# Designing a minibinder for an Acidobacteriota four helix bundle protein

The target is a four helix bundle protein from Acidobacteriota.

Target sequence: MAREIQERGYRFGRDVMRYAVGCEPSSVIGRDLLRQLFRAATSVGANLQEAHAGVTRHDFVHKIGLARKEAFEARHWLRLRRDMCPSDEALHPLQREADELCRILTAIILSAKRNDSRPAPQ

Starting binder: MDYAEELIEEFPVDELIKAAVAFLIGFLSYGDDEEELKRILKAIVRAGSKKGLDAEKVMEAVKREFPDLSEEDLETLYKILKEVES

Backbone model:
């Protein structure tokens, strides 16, 4: 796995945390949404770090799959946050990054499945 | 008032440890701002302290997940963790 995707996953989680800590939720639902967003976003980077540490191609594909699932979940929560806070421009770069991570991780999974007979990257 | 601590207070301790490890490894890998790292880790450690989270548990997870880290790197991470724990 390229160092760039691992770094982007880490920075995405960090950037979401910066956003979430700067928010004071006005409702129980708003707080729960931010909590779910925070958890999903930090899990993207965590799973990418674990994919890099994996020994087999199956371990790698599995962990990339988990990272992709978390990226889709974070994107979902970001969309809901934008609906609740339509004037919050801080959400634009977070949404763009979530979209890009979803596309990149999907492409990695599809490429890995086409090359099933090859050893997992180190 | 540290809102980050309130946000993650309900997380299971295992998830708090996983998040701490991810931020520590990211710091070593990409050279992020150490003061921002300390602020993040302080929130995680405080949220987890009632559930038994401490610097030693985080370092156990770091060593288990990343066994090839140098002693210099491990000492760096431990010092950061002890500083935010205090």
């Amino acid at each position: 796995m390229a160092r760039e995707i691992q770094e982007r996953g880490y920075r995405f989680g960090r950037d979401v945390m910066r956003y979430a800590v700067g928010c004071e939720p006005s409702s129980v639902i708003g707080r729960d949404l931010l909590r779910q967003l925070f958890r999903a976003a930090t899990s993207v980077g965590a799973n990418l770090q674990e994919a890099h540490a994996g020994v087999t191609r199956h371990d790698f594909v599995h962990k990339i799959g988990l990272a992709r699932k978390e990226a889709f979940e974070a994107r979902h929560w970001l969309r809901l946050r934008r609906d609740m806070c339509p004037s919050d421009e801080a959400l634009h770069p977070l949404q763009r990054e979530a979209d890009e991570l979803c596309r990149i991780l999907t492409a990695i999974i599809l490429s890995a499945k086409r090359n099933d007979s090859r050893p997992a990257p180190q | 008032m540290d809102y980050a601590e309130e946000l993650i207070e309900e997380f299971p301790v295992d998830e708090l440890i996983k998040a701490a490890v991810a931020f520590l490894i990211g710091f070593l890998s990409y050279g992020d701002d150490e003061e921002e790292l300390k602020r993040i880790l302080k929130a995680i450690v405080r949220a987890g302290s009632k559930k038994g989270l401490d610097a030693e548990k985080v370092m156990e997870a770091v060593k288990r997940e990343f066994p090839d880290l140098s002693e210099e790197d491990l000492e760096t991470l431990y010092k950061i963790l002890k500083e935010v724990e205090s």

Every structure and binding outcome here is a model's prediction rather than a measurement.

## Round 1: p.Ala22Glu

Under p.Ala22Glu, predicted affinity for the target goes down. In the parent (the best design so far, here the starting binder), Ala22 on helix 2 rests against target Ala46, and its backbone hydrogen-bonds to target Gln49. With glutamate, the model cannot place the binder reliably, perhaps because a charge is costly to bury here. The parent stays.

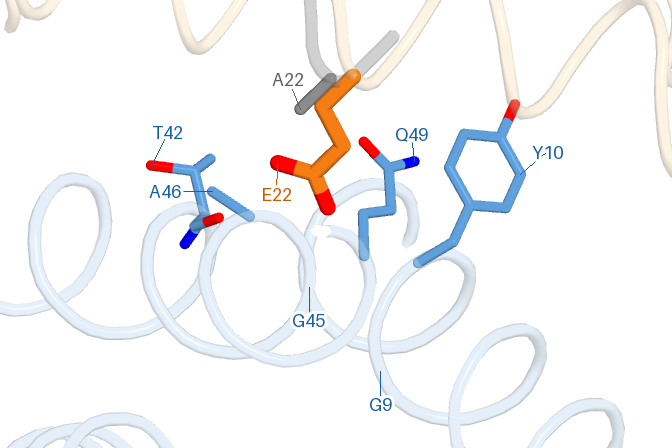
p.Ala22Glu near target Tyr10, Thr42, Gly45, Ala46 and Gln49, with the old side chain gray, the new one orange and target residues blue. Here and below, any dashes link polar atoms that lie close in one sampled model; only those that persist from model to model count as bonds in the text.

## Round 2: p.Ser29Glu

I'd call p.Ser29Glu neutral for predicted binding. Neither side chain makes a consistent target contact from this spot on helix 2, which probably explains the tolerance. A salt bridge appears elsewhere, between binder Glu6 and target Arg31, without a clear benefit. Ser29 stays.

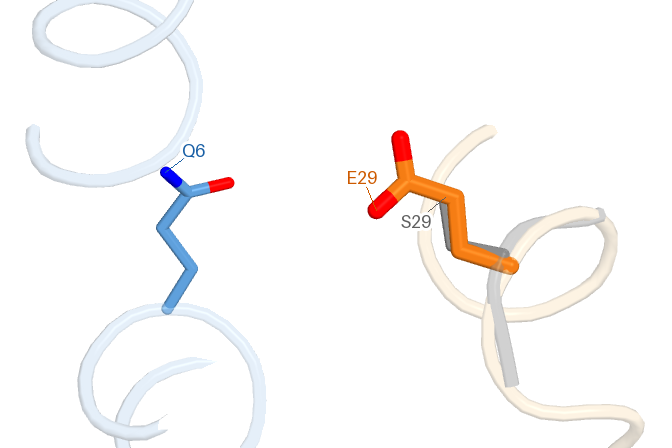
p.Ser29Glu with target Gln6.

## Round 3: p.Ala4Phe

It seems that p.Ala4Phe, placed in the parent, is favorable to predicted binding. Alanine on helix 1 touches only target Val21, while phenylalanine also reaches Met17 and Phe38. Binder Leu7 picks up target Arg31 too. The ring likely covers hydrophobic surface that a methyl group leaves exposed. This variant becomes the parent.

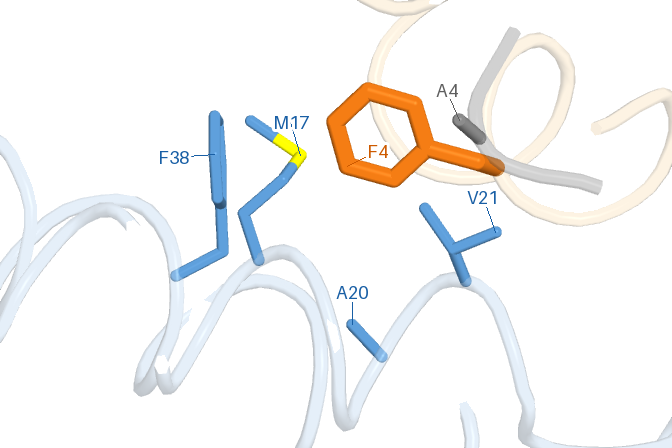
p.Ala4Phe with target Met17, Ala20, Val21 and Phe38.

## Round 4: p.Tyr30Arg

With p.Tyr30Arg, the modelled association seems to deteriorate sharply. Tyr30 on helix 2 lies against target Glu7 and Tyr10 and hydrogen-bonds to the Glu7 backbone. The arginine variant has no dependable docked arrangement. I suspect it both misses the ring and brings positive charge too near target Arg11 and Arg14. Tyr30 stays.

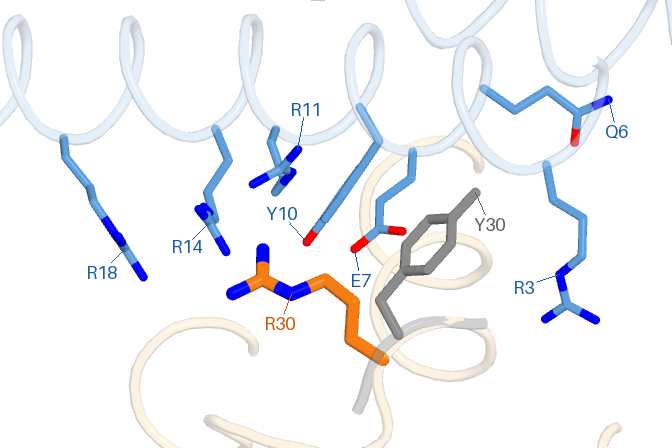
p.Tyr30Arg laid onto the parent's pose, with target Glu7, Tyr10, Arg11 and Arg14.

## Round 5: p.Phe66Leu

Per the model, binding after p.Phe66Leu moves downward. Phe66, in a binder loop, leans on target Gln49, whereas leucine keeps no regular target contact. The backbone hydrogen bond from binder Ala22 to Gln49 also disappears, so the ring may help hold that glutamine in place. The change is dropped.

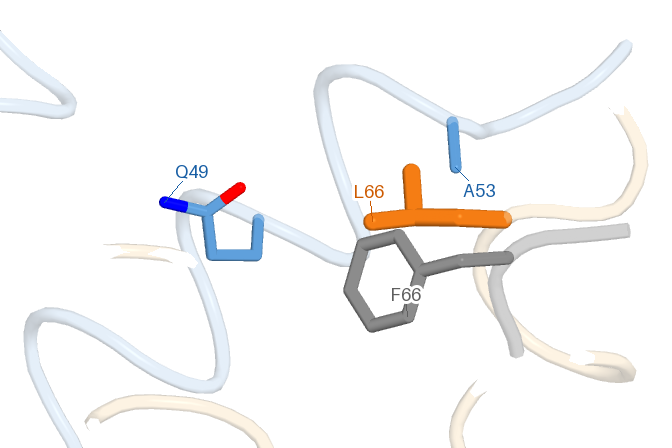
p.Phe66Leu with target Gln49 and Ala53.

## Round 6: p.Tyr3Thr

Under p.Tyr3Thr, computed affinity falls. Tyr3 on helix 1 sits against Pro25 in a target loop, and aromatic rings often pair well with proline. Threonine, probably too short, only grazes target Ala20, Val21, Cys23 and Pro25. Binder Phe23 and Glu36 also lose their packing against target Met17 and Arg18, respectively. Tyr3 stays.

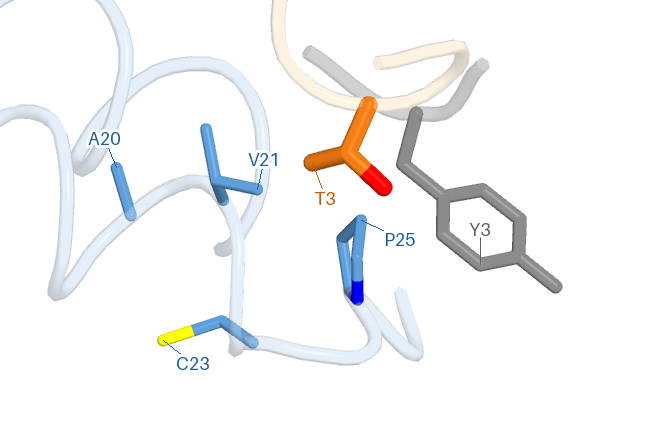
p.Tyr3Thr with target Ala20, Val21, Cys23 and Pro25.

## Round 7: p.Ile40Val

I'd call p.Ile40Val a draw for predicted binding. This helix 3 residue meets target Met17 as either isoleucine or valine, so the extra carbon appears dispensable. With nothing gained, the parent keeps Ile40.

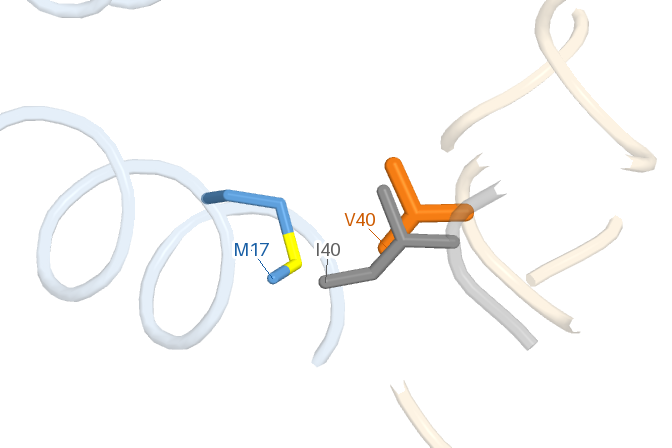
p.Ile40Val with target Met17.

## Round 8: p.Tyr3Leu

In the parent, p.Tyr3Leu seems unfavorable to modelled binding. Leucine keeps tyrosine's contact with target Pro25 and adds Cys23. Elsewhere, binder Glu6 gains a salt bridge to target Arg31, while binder Glu36 stops packing against Arg18. These contacts don't clearly explain the decline, but together with threonine's result they suggest a preference for a ring. Tyr3 stays.

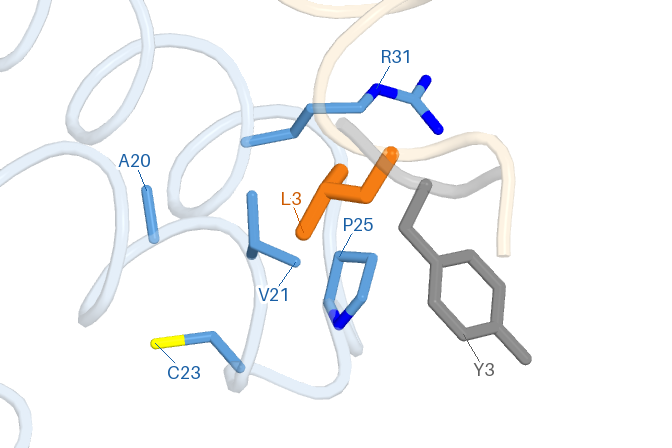
p.Tyr3Leu with target Ala20, Val21, Cys23, Pro25 and Arg31.

## Round 9: p.Ala22Leu

With p.Ala22Leu, the predicted association improves greatly. Where alanine on helix 2 touches target Ala46, leucine reaches Tyr10, Thr42 and Gly45, and it keeps the backbone hydrogen bond to Gln49. Glycine has no side chain, so Gly45 plausibly leaves a hollow that suits a nonpolar group but not the glutamate tried earlier. Leu22 joins Phe4 in the new parent.

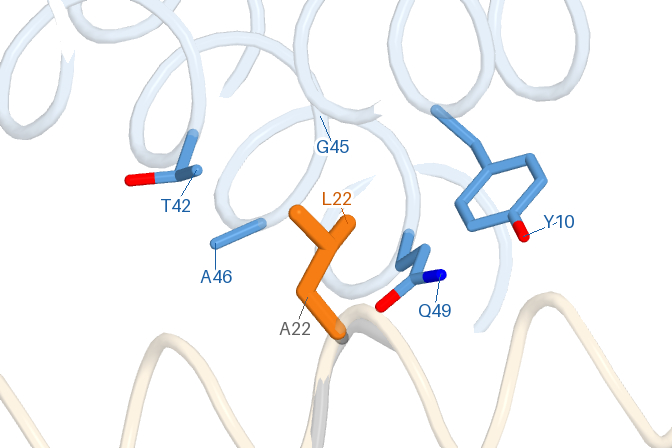
p.Ala22Leu with target Tyr10, Thr42, Gly45, Ala46 and Gln49.

## Round 10: p.Glu10Asp

Per the model, p.Glu10Asp moves binding neither up nor down. Glu10, in the loop after helix 1, forms a salt bridge with target Arg35, while the shorter aspartate makes no lasting target contact. The bridge apparently adds little, as is common for exposed ion pairs. Glu10 stays.

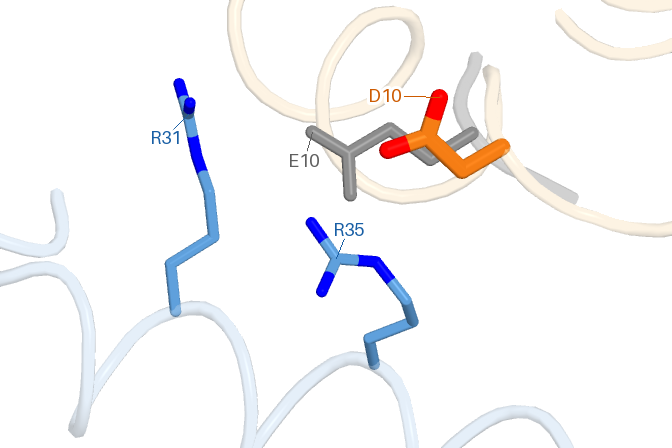
p.Glu10Asp with target Arg31 and Arg35.

## Round 11: p.Glu10Lys

Under p.Glu10Lys, expected affinity drops. Lysine still touches target Arg35, but the salt bridge gives way to neighboring positive charges. Binder Phe23 also trades target Phe38 for Tyr10. Since aspartate loses the bridge harmlessly, repulsion is the likelier cause. The change is dropped.

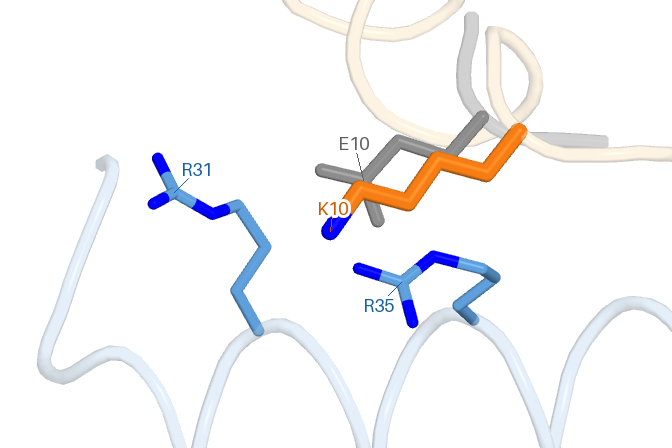
p.Glu10Lys with target Arg31 and Arg35.

## Round 12: p.Ile25His

I'd call p.Ile25His a heavy loser for predicted binding. Ile25 on helix 2 packs against target Gln49, and histidine does too, even adding a hydrogen bond. Binder Tyr3 gains target Val21, Leu22 gains packing with Gln49, and Phe23 swaps Phe38 for Tyr10. That hardly explains so large a loss, though a polar ring may fit poorly here. Ile25 stays.

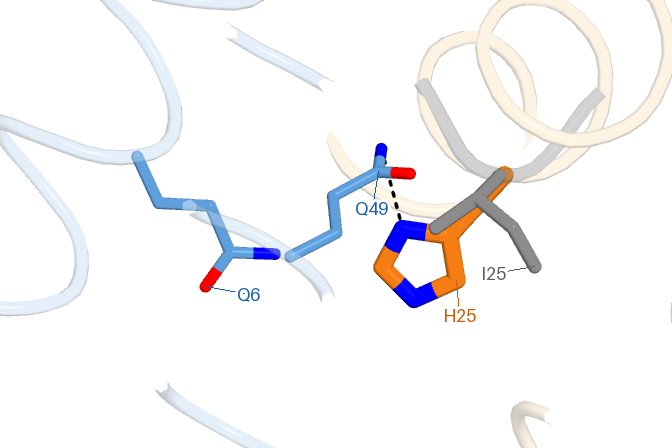
p.Ile25His with target Gln6 and Gln49.

## Round 13: p.Phe27His

It seems that p.Phe27His is strongly unfavorable to computed binding. Both rings on helix 2 only brush target Tyr10, and binder Phe23 gains contact with that tyrosine, so the interface offers no clear explanation. My guess is that Phe27 supports the binder's own hydrophobic core. The parent is unchanged.

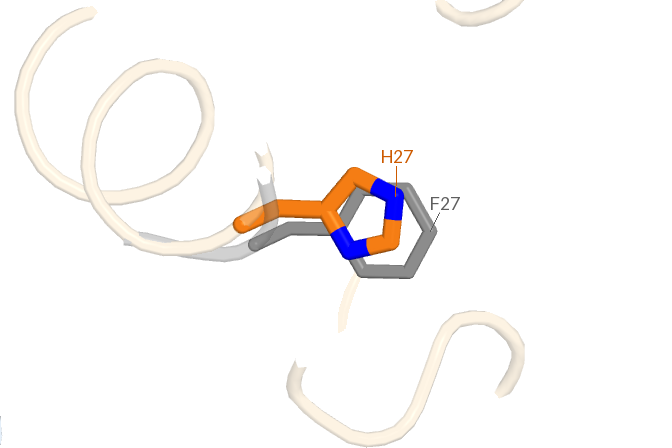
p.Phe27His, with no target residue close enough to be drawn.

## Round 14: p.Asp32Ile

With p.Asp32Ile, the modelled association weakens severely. From the loop between helices 2 and 3, Asp32 packs against and hydrogen-bonds to target Tyr10 and forms a salt bridge with Arg14. Isoleucine keeps only the packing, and binder Phe23 again exchanges target Phe38 for Tyr10. The carboxylate probably matters because it serves two polar partners at once. Asp32 stays.

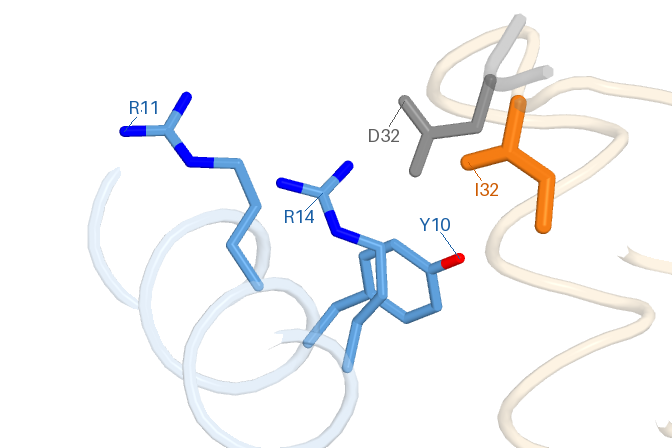
p.Asp32Ile with target Tyr10, Arg11 and Arg14.

## Round 15: p.Phe23Glu

Per the model, binding after p.Phe23Glu moves steeply downward. Phe23 on helix 2 nestles among target Arg14, Met17, Phe38 and Thr42. With glutamate, the binder docks differently, and the new residue touches target Arg35 and Phe38 and forms salt bridges with Arg35 and Arg39. Those bridges apparently cannot replace a buried hydrophobic ring. Phe23 stays.

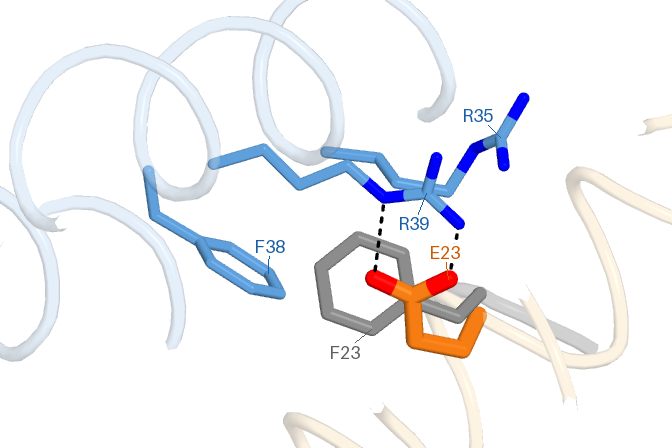
p.Phe23Glu with the parent laid onto the new pose, showing target Arg35, Phe38 and Arg39.

## Round 16: p.Leu22Ser

Under p.Leu22Ser, predicted affinity declines. Serine gives up leucine's contacts with target Tyr10, Thr42 and Gly45 and touches Ala46 instead. It keeps the backbone hydrogen bond to Gln49 and adds another to that residue. Binder Lys18 also gains a hydrogen bond to target Asn47, and Phe23 reaches Tyr10. Nonpolar filling seems worth more here than these additions, so Leu22 stays.

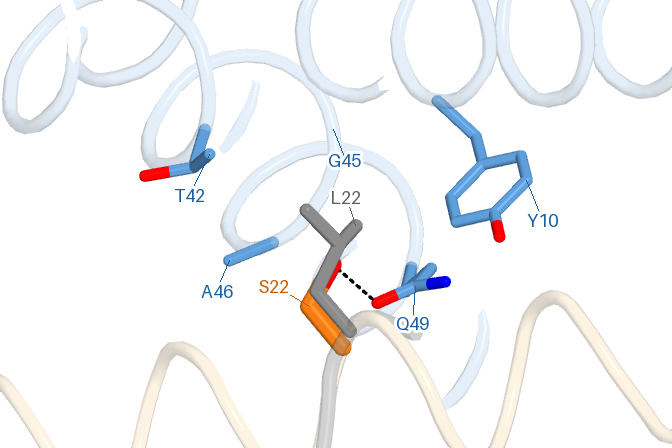
p.Leu22Ser with target Tyr10, Thr42, Gly45, Ala46 and Gln49.

## Round 17: p.Glu36Ser

I'd call p.Glu36Ser a major setback for modelled binding. Glu36 on helix 3 lies along target Arg18 and forms a salt bridge with it, while serine scarcely reaches it. Binder Phe23 also shifts from target Phe38 to Tyr10. Unlike the bridge from binder Glu10, this pairing looks important, though charge and length are lost together. Glu36 stays.

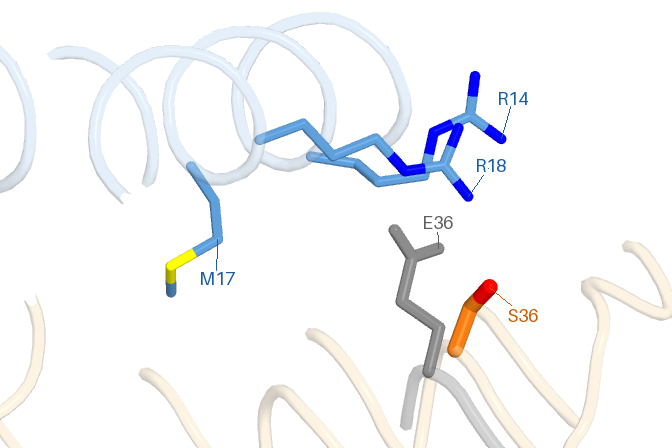
p.Glu36Ser with target Arg14, Met17 and Arg18.

## Round 18: p.Phe23Tyr

Placed in the parent, p.Phe23Tyr seems highly unfavorable to predicted binding. Tyrosine keeps target Arg14 and Met17, adds Tyr10 and hydrogen-bonds to the Gly13 backbone, but loses Phe38 and Thr42. Binder Leu22 gains packing with target Gln49. The hydroxyl may pull the ring out of its seat, and as with glutamate, a polar group seems unwelcome. Phe23 stays.

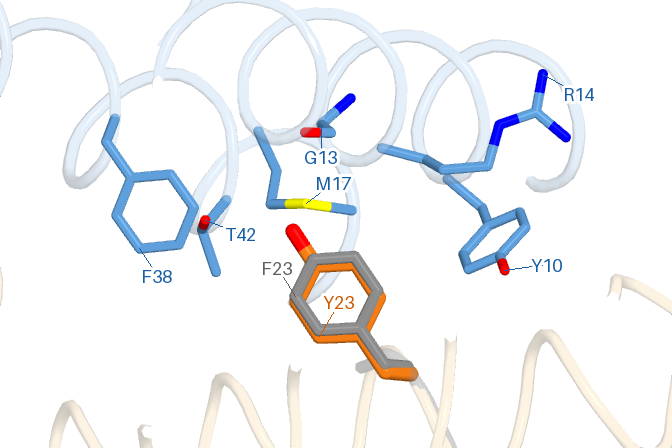
p.Phe23Tyr with target Tyr10, Gly13, Arg14, Met17, Phe38 and Thr42.

## Round 19: p.Phe11Leu

With p.Phe11Leu, the computed association seems to improve. In the loop after helix 1, leucine touches the same target residues as phenylalanine: Arg35, Phe38 and Arg39. Binder Lys18 gains target Ser43, while Phe4 loses Met17. The contacts don't account for the gain, though a smaller side chain may settle more easily between the arginines. Leu11 is carried forward.

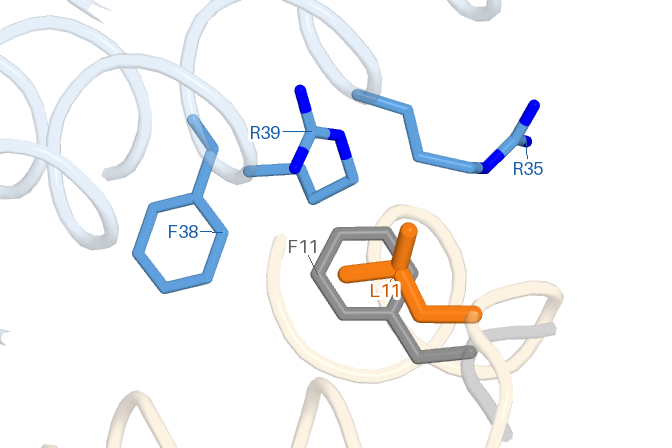
p.Phe11Leu with target Arg35, Phe38 and Arg39.

## What the target wants from a binder

The best design combines p.Ala4Phe, p.Phe11Leu and p.Ala22Leu. It is predicted to bind far better than the starting binder, with a confidently modelled interface.

Final binder: MDYFEELIEELPVDELIKAAVLFLIGFLSYGDDEEELKRILKAIVRAGSKKGLDAEKVMEAVKREFPDLSEEDLETLYKILKEVES

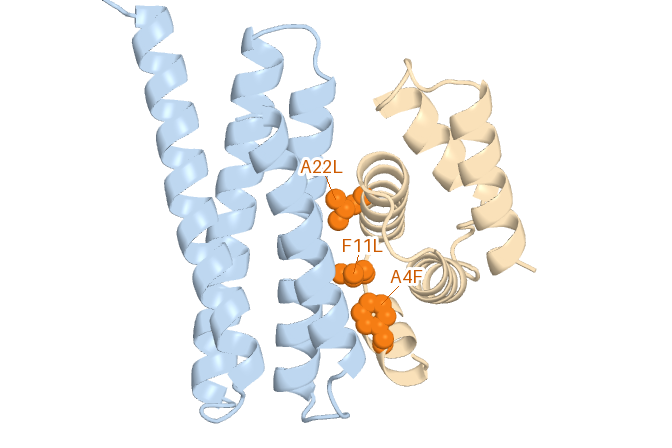
The final complex, with the target pale blue, the binder pale orange and side chains that differ from the start as orange spheres.

The predictions favor well-fitted nonpolar side chains across the middle of this site. Binder Phe4 covers target Val21 and Phe38, Leu11 meets Arg35, Phe38 and Arg39, and Phe23 sits among Arg14, Met17, Phe38 and Thr42. Leu22, the largest single gain, fills the space by target Tyr10, Thr42 and Gly45.

Around that center, the model prefers aromatic binder residues: Tyr3 at target Pro25, Tyr30 at Glu7 and Tyr10, and Phe66 at Gln49. It also favors acidic Asp32 and Glu36 facing target Arg14 and Arg18. Binder Ile25 and Phe27 are best kept, although the reasons are less clear. There is some latitude at binder positions 10, 29 and 40, which accept aspartate, glutamate and valine, respectively.

The predictions argue against polar or charged side chains at binder positions 22 and 23, histidine at 25 or 27, and positive charge at 10 or 30. An added hydrogen bond or salt bridge is no assurance of progress, since several variants gain one and are still predicted to bind worse.